# Designing an antibody Fv against a peptide synthetase carrier domain

The target is the carrier domain of nonribosomal peptide synthetase 5 from Aspergillus fumigatus.

Target sequence: DLETDTQRVLAVIWADMLGRDLNQTPISPSDRFFELGGHSLLQIKVAQAISKRWNIRPLPLKQVIRHHSLQDLSLAIDELV

Starting Fv, numbered sequentially along each chain: VH: EVQLQESGPSLVKPSQTLSLTCSVTGDSELSYFLSWIRKFPGNKLEYMGYINYDGSTAYHPSLKSRISITRDTSKNQHYLQLSSVTTEDTATYYCANIVEGYWGEGTLVTVSA VL: DIVLTQSPATLSVTPGDSVSLSCRASQSVRTDLHWYQQKSHESPRLLIKYASELESGIPSRFSGSGSGTDFTLSINSVETEDFGMYFCQQDNSELVTFGGGTKLEIK

Predicted complex (target, then binder):
Amino acid sequence: DLETDTQRVLAVIWADMLGRDLNQTPISPSDRFFELGGHSLLQIKVAQAISKRWNIRPLPLKQVIRHHSLQDLSLAIDELV
Amino acid sequence: EVQLQESGPSLVKPSQTLSLTCSVTGDSELSYFLSWIRKFPGNKLEYMGYINYDGSTAYHPSLKSRISITRDTSKNQHYLQLSSVTTEDTATYYCANIVEGYWGEGTLVTVSA
Amino acid sequence: DIVLTQSPATLSVTPGDSVSLSCRASQSVRTDLHWYQQKSHESPRLLIKYASELESGIPSRFSGSGSGTDFTLSINSVETEDFGMYFCQQDNSELVTFGGGTKLEIK
């Protein structure tokens, strides 16, 4: 189960990008973006959504690329805010 | 202000390699993701491929055997190479960051004997 | 490939008319559908991203709607500067594709 507010918001962002319904196919903290069907173009869209949601500049593409699991990326976001 | 500018030859002979450069100035956010798109006579747009922050690339399947997208981060330049061109490769070529909506001015390349 | 079919191919109008341009996808692209304007001798200009999000600096007479396979770009009260080509573009898949375009021209 999702453990932090950052994880919950990020899960919604991932679900939107991946075309998932979180009620039917939940995302867990240990899930990895590429295992759920993600790819490089979607990573850029995720970075854009994170930037917009948490007002992070510059665009956090490096963080998205380096942190593959939901929980790891959530921690990286928390360090930027 | 971010600006993208394509440069390279305007005329290429069939069977040669088309080589274009995209120079990026301004905000460095564009340097981590760049696409090449071409517009054929008749207003058809074709997405050719991209290079990502980590240097990984993805190419249109029809071009995969002939295309190379690379970059030189020290010069803020990206490069397109398209080998074995034919007259069907005549087009205006753009570099762009399509996620942010920034496009270069485009450069017309004519492939003719 | 996800094919985007734009209609009509040409739309002839008088300034002040309101118009709608259609883009239909061969399979669902959810809301990953974007609209561009391209005037003669200019680069494409992003108008609408994610089906309905108006890009900064674009006049409010432009709007977009739709999801899945059926999308519309609307222009309320066309101005003379609006004539040109309009393209839809999807990036729901890694293979980005564009529609064939709609030419908006003066009647």

Every structure here, and every gain or loss in binding, is a computational estimate rather than a measurement.

## The CDR-H1 aromatics and the light chain around target K45

The first mutant changes Y to F at position H:32 and Y to I at position L:50 (H: and L: mark the heavy and light chains; unprefixed residues are the target's). Against the starting design, it likely loses on binding. H:Y32 in CDR-H1 rests on L61, and L:Y50 in CDR-L2 lies against K45. A ring may cover lysine's long carbon chain better than isoleucine does, but the mutant has no reliable bound model to check. The start remains the working design.

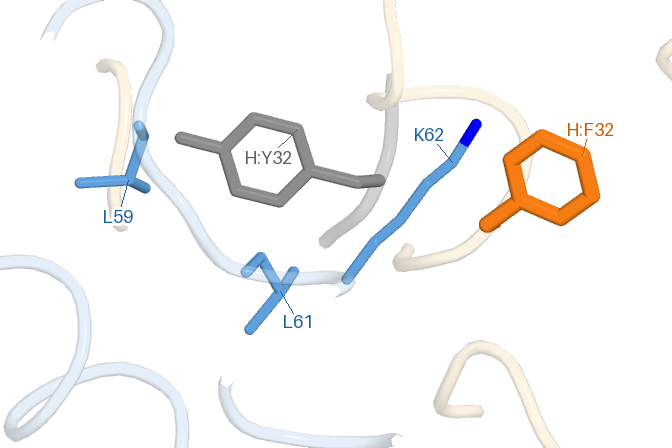
Y to F at position H:32, with the old side chain gray, the new one orange, and target L59, L61 and K62 blue. Each close-up shows one of several predicted models, with close polar atoms joined by dashes; a bond that most other predictions lack is treated as absent in the text.

Taken together, Y to D at position H:32 and F to Y at position H:33 appear to disfavor binding in the prediction. H:F33 normally sits on the helical residues L41 and I44. The mutant's placement is uncertain, though adding a charge and a hydroxyl beside hydrophobic side chains could be costly.

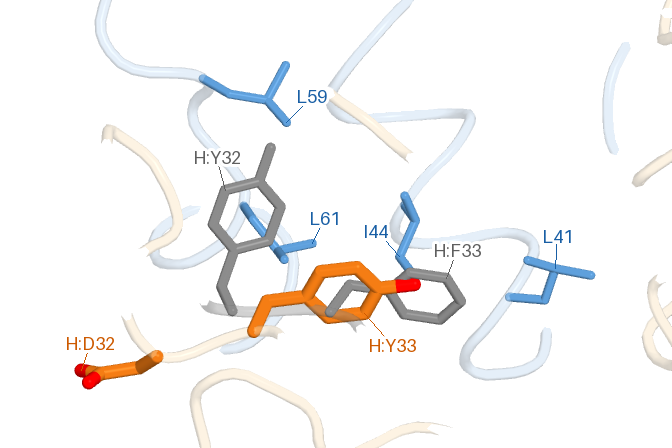
Y to D at position H:32 and F to Y at position H:33, beside target L41, I44, L59 and L61.

Changing R to Y at position L:30 and D to E at position L:91 is predicted to weaken binding. L:R30 in CDR-L1 hydrogen-bonds to the D16 backbone, while L:D91 in CDR-L3 holds K45 through packing, a salt bridge and a backbone hydrogen bond. No dependable complex emerges. Glutamate keeps the charge, so either its extra length or the missing arginine may be responsible.

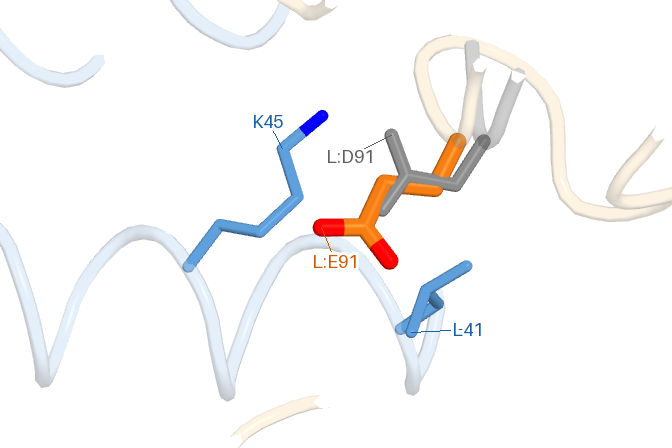
D to E at position L:91, with target L41 and K45.

The mutant with F to L at position H:33 and D to E at position L:32 is expected to bind less avidly than the working design. The original residues supply packing against L41 and I44 and a salt bridge to K45, respectively. Both swaps are conservative, and without a trustworthy structure neither can be singled out.

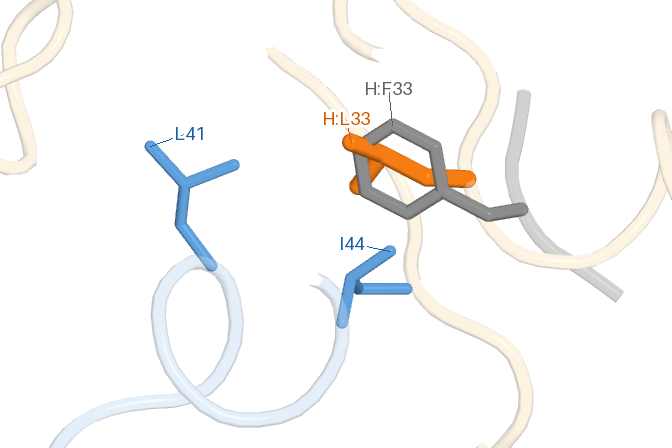
F to L at position H:33, with target L41 and I44.

Relative to the working design, Y to G at position H:32 with F to I at position H:33 weakens the modelled association. The rings that cover L61, L41 and I44 go at once, and the new contacts cannot be assigned. Glycine offers no side chain and may also loosen the loop.

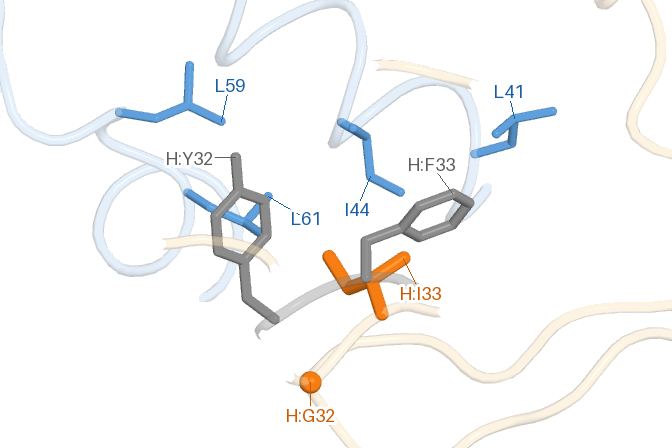
Y to G at position H:32 and F to I at position H:33, near target L41, I44, L59 and L61.

## The CDR3 loops along the target helix

The next mutant combines F to I at position H:33, N to T at position H:52, E to L at position H:100 and D to R at position L:91. Its predicted binding likely falls short of the working design's. Beforehand, H:N52 touches S40 and H:E100 only grazes Q48 and L59; afterwards, the binding geometry is unresolved. A positive charge replacing a salt-bridge partner of K45 is the obvious suspect, though it is not tested alone.

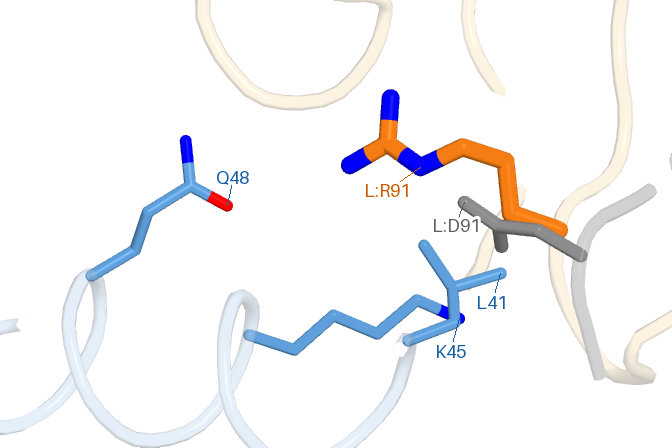
D to R at position L:91, with target L41, K45 and Q48.

As a set, F to V at position H:33, V to Q at position H:99, R to F at position L:30 and D to S at position L:32 appear to strongly disfavor computed binding. No convincing complex results. H:V99 lies against I44 and Q48, so the set plausibly thins the hydrophobic cover on I44 while giving up polar links to D16 and K45.

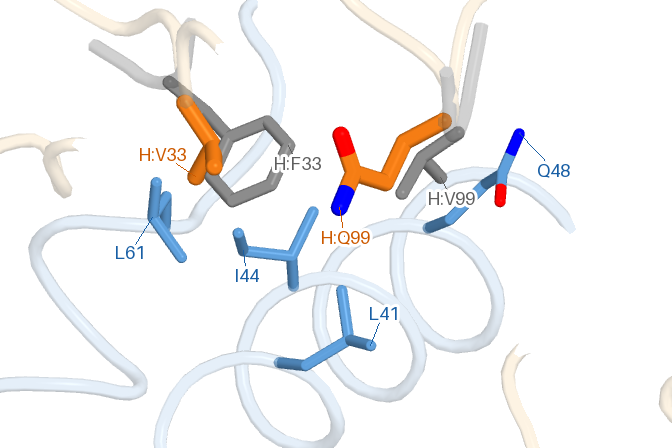
V to Q at position H:99 and F to V at position H:33, laid onto the earlier design's pose beside target L41, I44, Q48 and L61.

Changing E to L at position H:100 and E to R at position L:94 is predicted to strengthen binding. Where glutamate hardly reached the target, H:L100 now meets I44, a natural partner for leucine. H:R-group chemistry is not the whole change, however: L:R94 takes over the contact with target H39, and L:R30 gains a salt bridge to D16. Both mutations enter the working design.

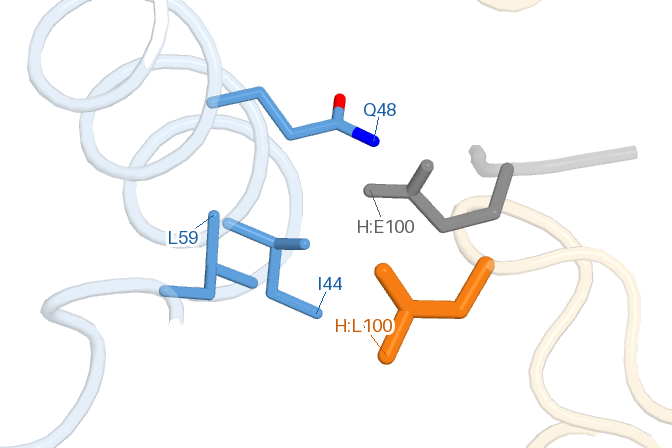
E to L at position H:100, with target I44, Q48 and L59.

The mutant with V to L at position H:99 and R to E at position L:94 is expected to bind less avidly than the new working design. H:L99 still covers L41 and I44 and adds a backbone hydrogen bond to Q48, and L:E94 still touches target H39. However, L:Y50 comes off K45, which may outweigh the added bond.

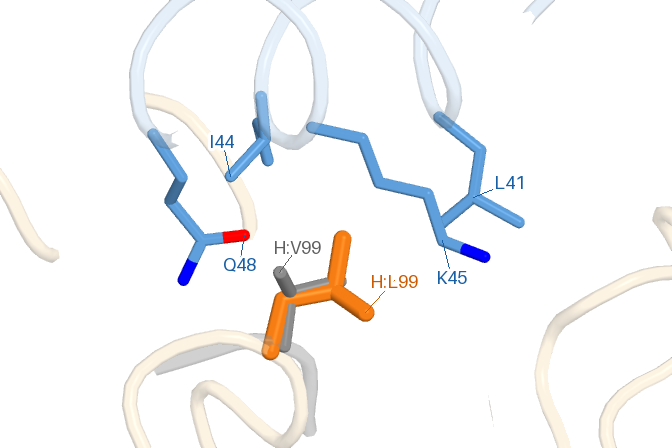
V to L at position H:99, with target L41, I44, K45 and Q48.

## The patch around target I44 and its polar rim

Relative to the working design, Y to V at position H:32, F to L at position H:33, A to F at position H:58 and D to N at position L:32 together strengthen the modelled association. H:L33 keeps L41 and I44 and adds S40, while H:V99 picks up K45. L:N32 replaces the salt bridge to K45 with a hydrogen bond. H:V32 gives up the Q43 hydrogen bond and I65 contact that tyrosine has at this stage, and H:58 makes no lasting contact either way.

Smaller CDR-H1 side chains may let the helix settle closer. Leucine at H:33 also appears in an earlier losing pair, so its company seems to matter. All four mutations are carried forward.

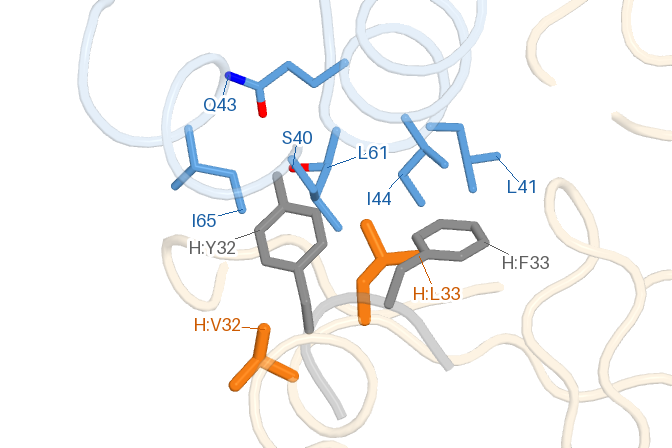
F to L at position H:33 and Y to V at position H:32, among target S40, L41, Q43, I44, L61 and I65.

Against this design, E to R at position H:29, Y to W at position H:50, Y to T at position L:50 and D to T at position L:91 likely lose heavily on predicted binding. H:E29 lies against K62, H:Y50 engages target H39 and L41, and both light-chain residues hold K45, with L:Y50 also bonding to Q48. The mutant cannot be placed reliably. Stripping partners from one lysine while setting arginine beside another is a plausible cause.

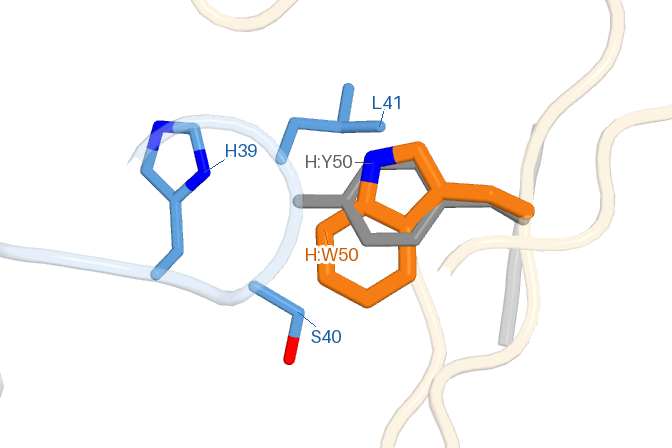
Y to W at position H:50, laid onto the earlier design's pose beside target H39, S40 and L41.

Taken together, E to D at position H:29, Y to R at position H:50, N to I at position H:97 and R to G at position L:94 appear to disfavor modelled binding. H:D29 and H:D27 form salt bridges to K62, and H:L30 and H:L33 reach L61. H:R50 retains target H39 and L41, and H:97 still only brushes I44. On the other side, L:G94 lets go of target H39, H:N52 loses its hydrogen bond to S40, and H:V99 leaves K45. Exposed salt bridges may be poor compensation for those losses.

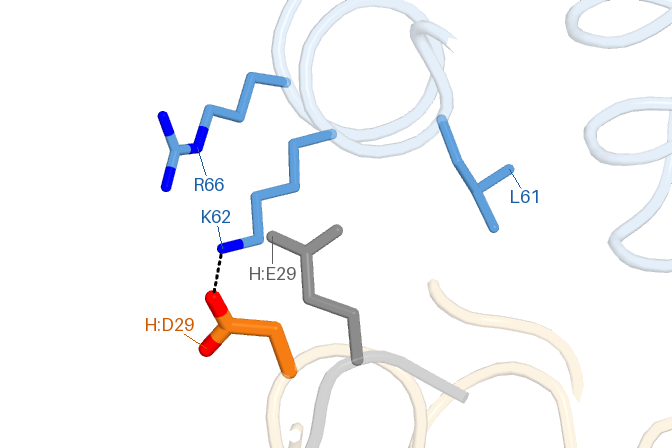
E to D at position H:29, with target L61, K62 and R66.

Changing V to L at position H:99 and L to E at position H:100 is predicted to weaken binding sharply. In the working design, this CDR-H3 pair spans L41, I44, K45, Q48 and L59; the mutant yields no credible complex. The earlier mutant carrying H:L99 fares less badly, which suggests that returning a charge to H:100 accounts for much of the drop.

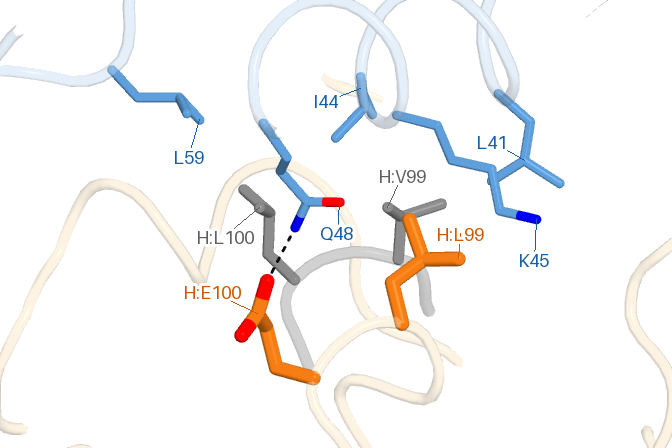
V to L at position H:99 and L to E at position H:100, with target L41, I44, K45, Q48 and L59.

## CDR-H2 and its neighbouring loops

The mutant with Y to I at position H:53, V to H at position H:99, K to H at position L:49 and D to G at position L:91 is expected to bind far less avidly than the working design. H:Y53 contacts S40 and I65, whereas the framework residue L:K49 scarcely reaches Q48. The new arrangement is unclear, but histidine may crowd the L41 and I44 surface, and glycine cannot pair with the charge on K45.

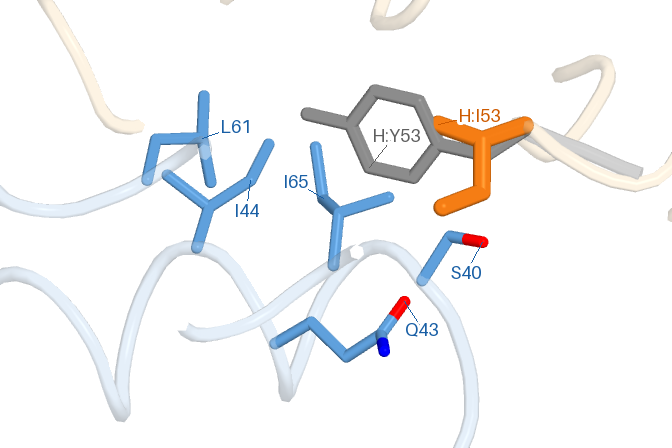
Y to I at position H:53, laid onto the earlier design's pose near target S40, Q43, I44, L61 and I65.

Relative to the working design, Y to F at position H:53 with S to N at position H:56 strengthens the computed association. H:F53 keeps I65 and trades S40 for Q43, while H:56 has no steady contact before or after. H:V32 now reaches L61 and I65, and H:Y50 meets S40. This packing may outweigh the lost hydrogen bonds from H:52 and H:53 to S40 and the lost L:R30 salt bridge to D16. Both mutations are kept.

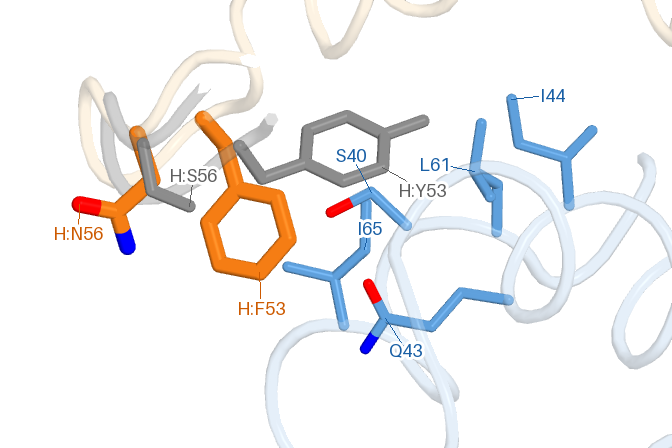
Y to F at position H:53 and S to N at position H:56, with target S40, Q43, I44, L61 and I65.

Against the updated design, E to D at position H:29 with L to F at position H:33 likely loses on predicted binding. H:D29 makes firmer contact with K62, and H:F33 touches the same residues as leucine. H:F53 gains S40, I44 and L61, but H:V32 loses L61 and I65, and H:Y50 loses S40. The larger ring may shift how the neighbouring residues sit.

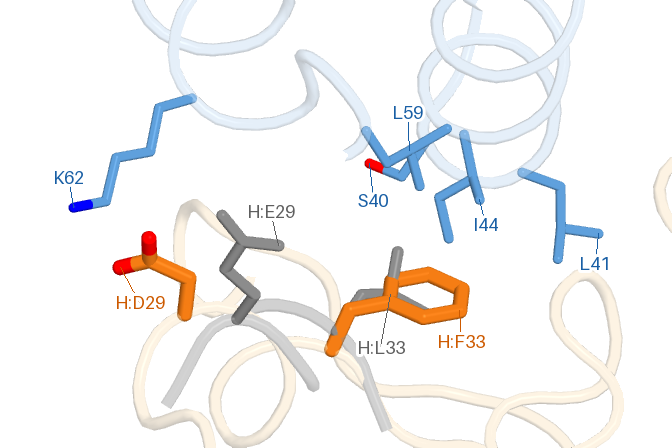
L to F at position H:33 and E to D at position H:29, with target S40, L41, I44, L59 and K62.

As a pair, F to P at position H:53 and V to I at position H:99 appear to favor binding in the prediction. H:P53 keeps I65 but drops Q43, and H:I99 meets L41, I44 and K45 just as valine does. The contacts do not explain the gain. Proline may stiffen CDR-H2, and isoleucine may fill more space while preserving valine's branching near the backbone. Both join the working design.

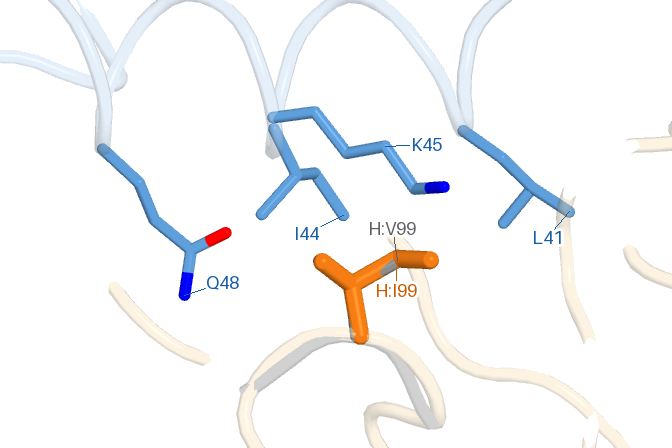
V to I at position H:99, with target L41, I44, K45 and Q48.

Changing N to Y at position H:97 and R to S at position L:94 is predicted to weaken binding greatly. H:Y97 lacks even asparagine's slight contact with I44, and L:S94 only skims target H39 and L41. H:L100 loses Q48 and L59, and H:V32 loses I65, although H:N52 gains S40 and L:R30 bonds to the M17 backbone. The bulky tyrosine may displace CDR-H3, while serine seems too short to cover target H39.

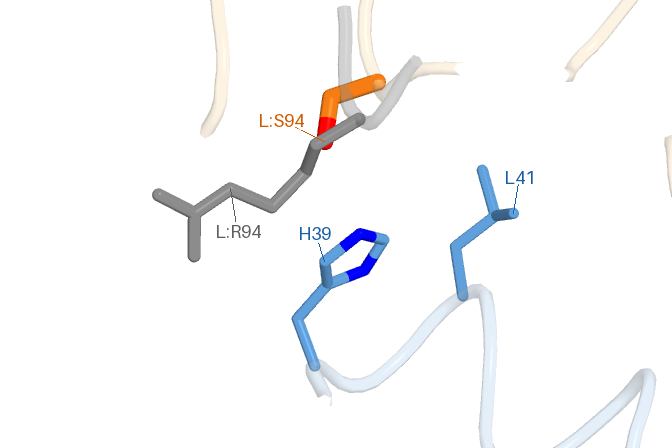
R to S at position L:94, with target H39 and L41.

## The whole interface

The best design overall is the working design that gains H:P53 and H:I99, and it is predicted to bind far better than the start. It also carries H:V32, H:L33, H:N56, H:F58, H:L100, L:N32 and L:R94.

Final Fv: VH: EVQLQESGPSLVKPSQTLSLTCSVTGDSELSVLLSWIRKFPGNKLEYMGYINPDGNTFYHPSLKSRISITRDTSKNQHYLQLSSVTTEDTATYYCANIILGYWGEGTLVTVSA VL: DIVLTQSPATLSVTPGDSVSLSCRASQSVRTNLHWYQQKSHESPRLLIKYASELESGIPSRFSGSGSGTDFTLSINSVETEDFGMYFCQQDNSRLVTFGGGTKLEIK

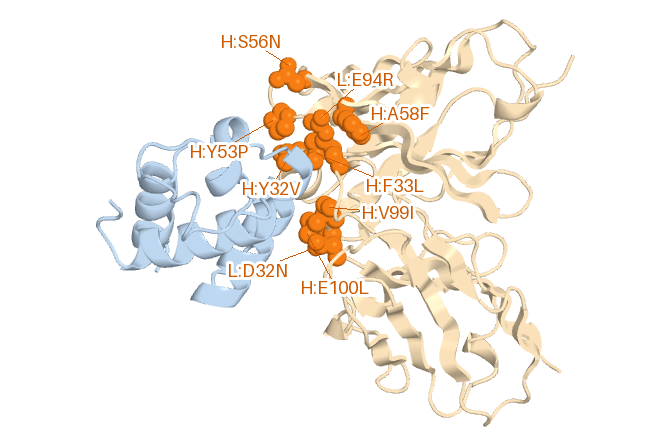
The final complex, with the target pale blue, the binder pale orange and the side chains that differ from the start as orange spheres.

Every mutant contains several mutations, so preferences at single positions are inferences. The predictions favor aliphatic side chains over the patch around L41 and I44: leucine at H:33 and H:100, and isoleucine or valine at H:99. Next door, compact H:V32 covers L61 and I65, helped at I65 by H:P53, while H:Y50 and H:N52 engage S40.

Around K45, they favor aspartate at L:91, tyrosine at L:50 and a short hydrogen-bond acceptor at L:32, which need not be charged. At the rim, a long side chain such as L:R94 reaches target H39, L:R30 bonds to the D16 backbone, and the acidic H:E29 and L:E53 pair with K62 and K52.

The changes to avoid, on these predictions, are replacing L:D91 or L:Y50, putting leucine or a polar residue at H:99, returning glutamate to H:100, and pairing a bulky hydrophobic residue at H:97 with a small one at L:94.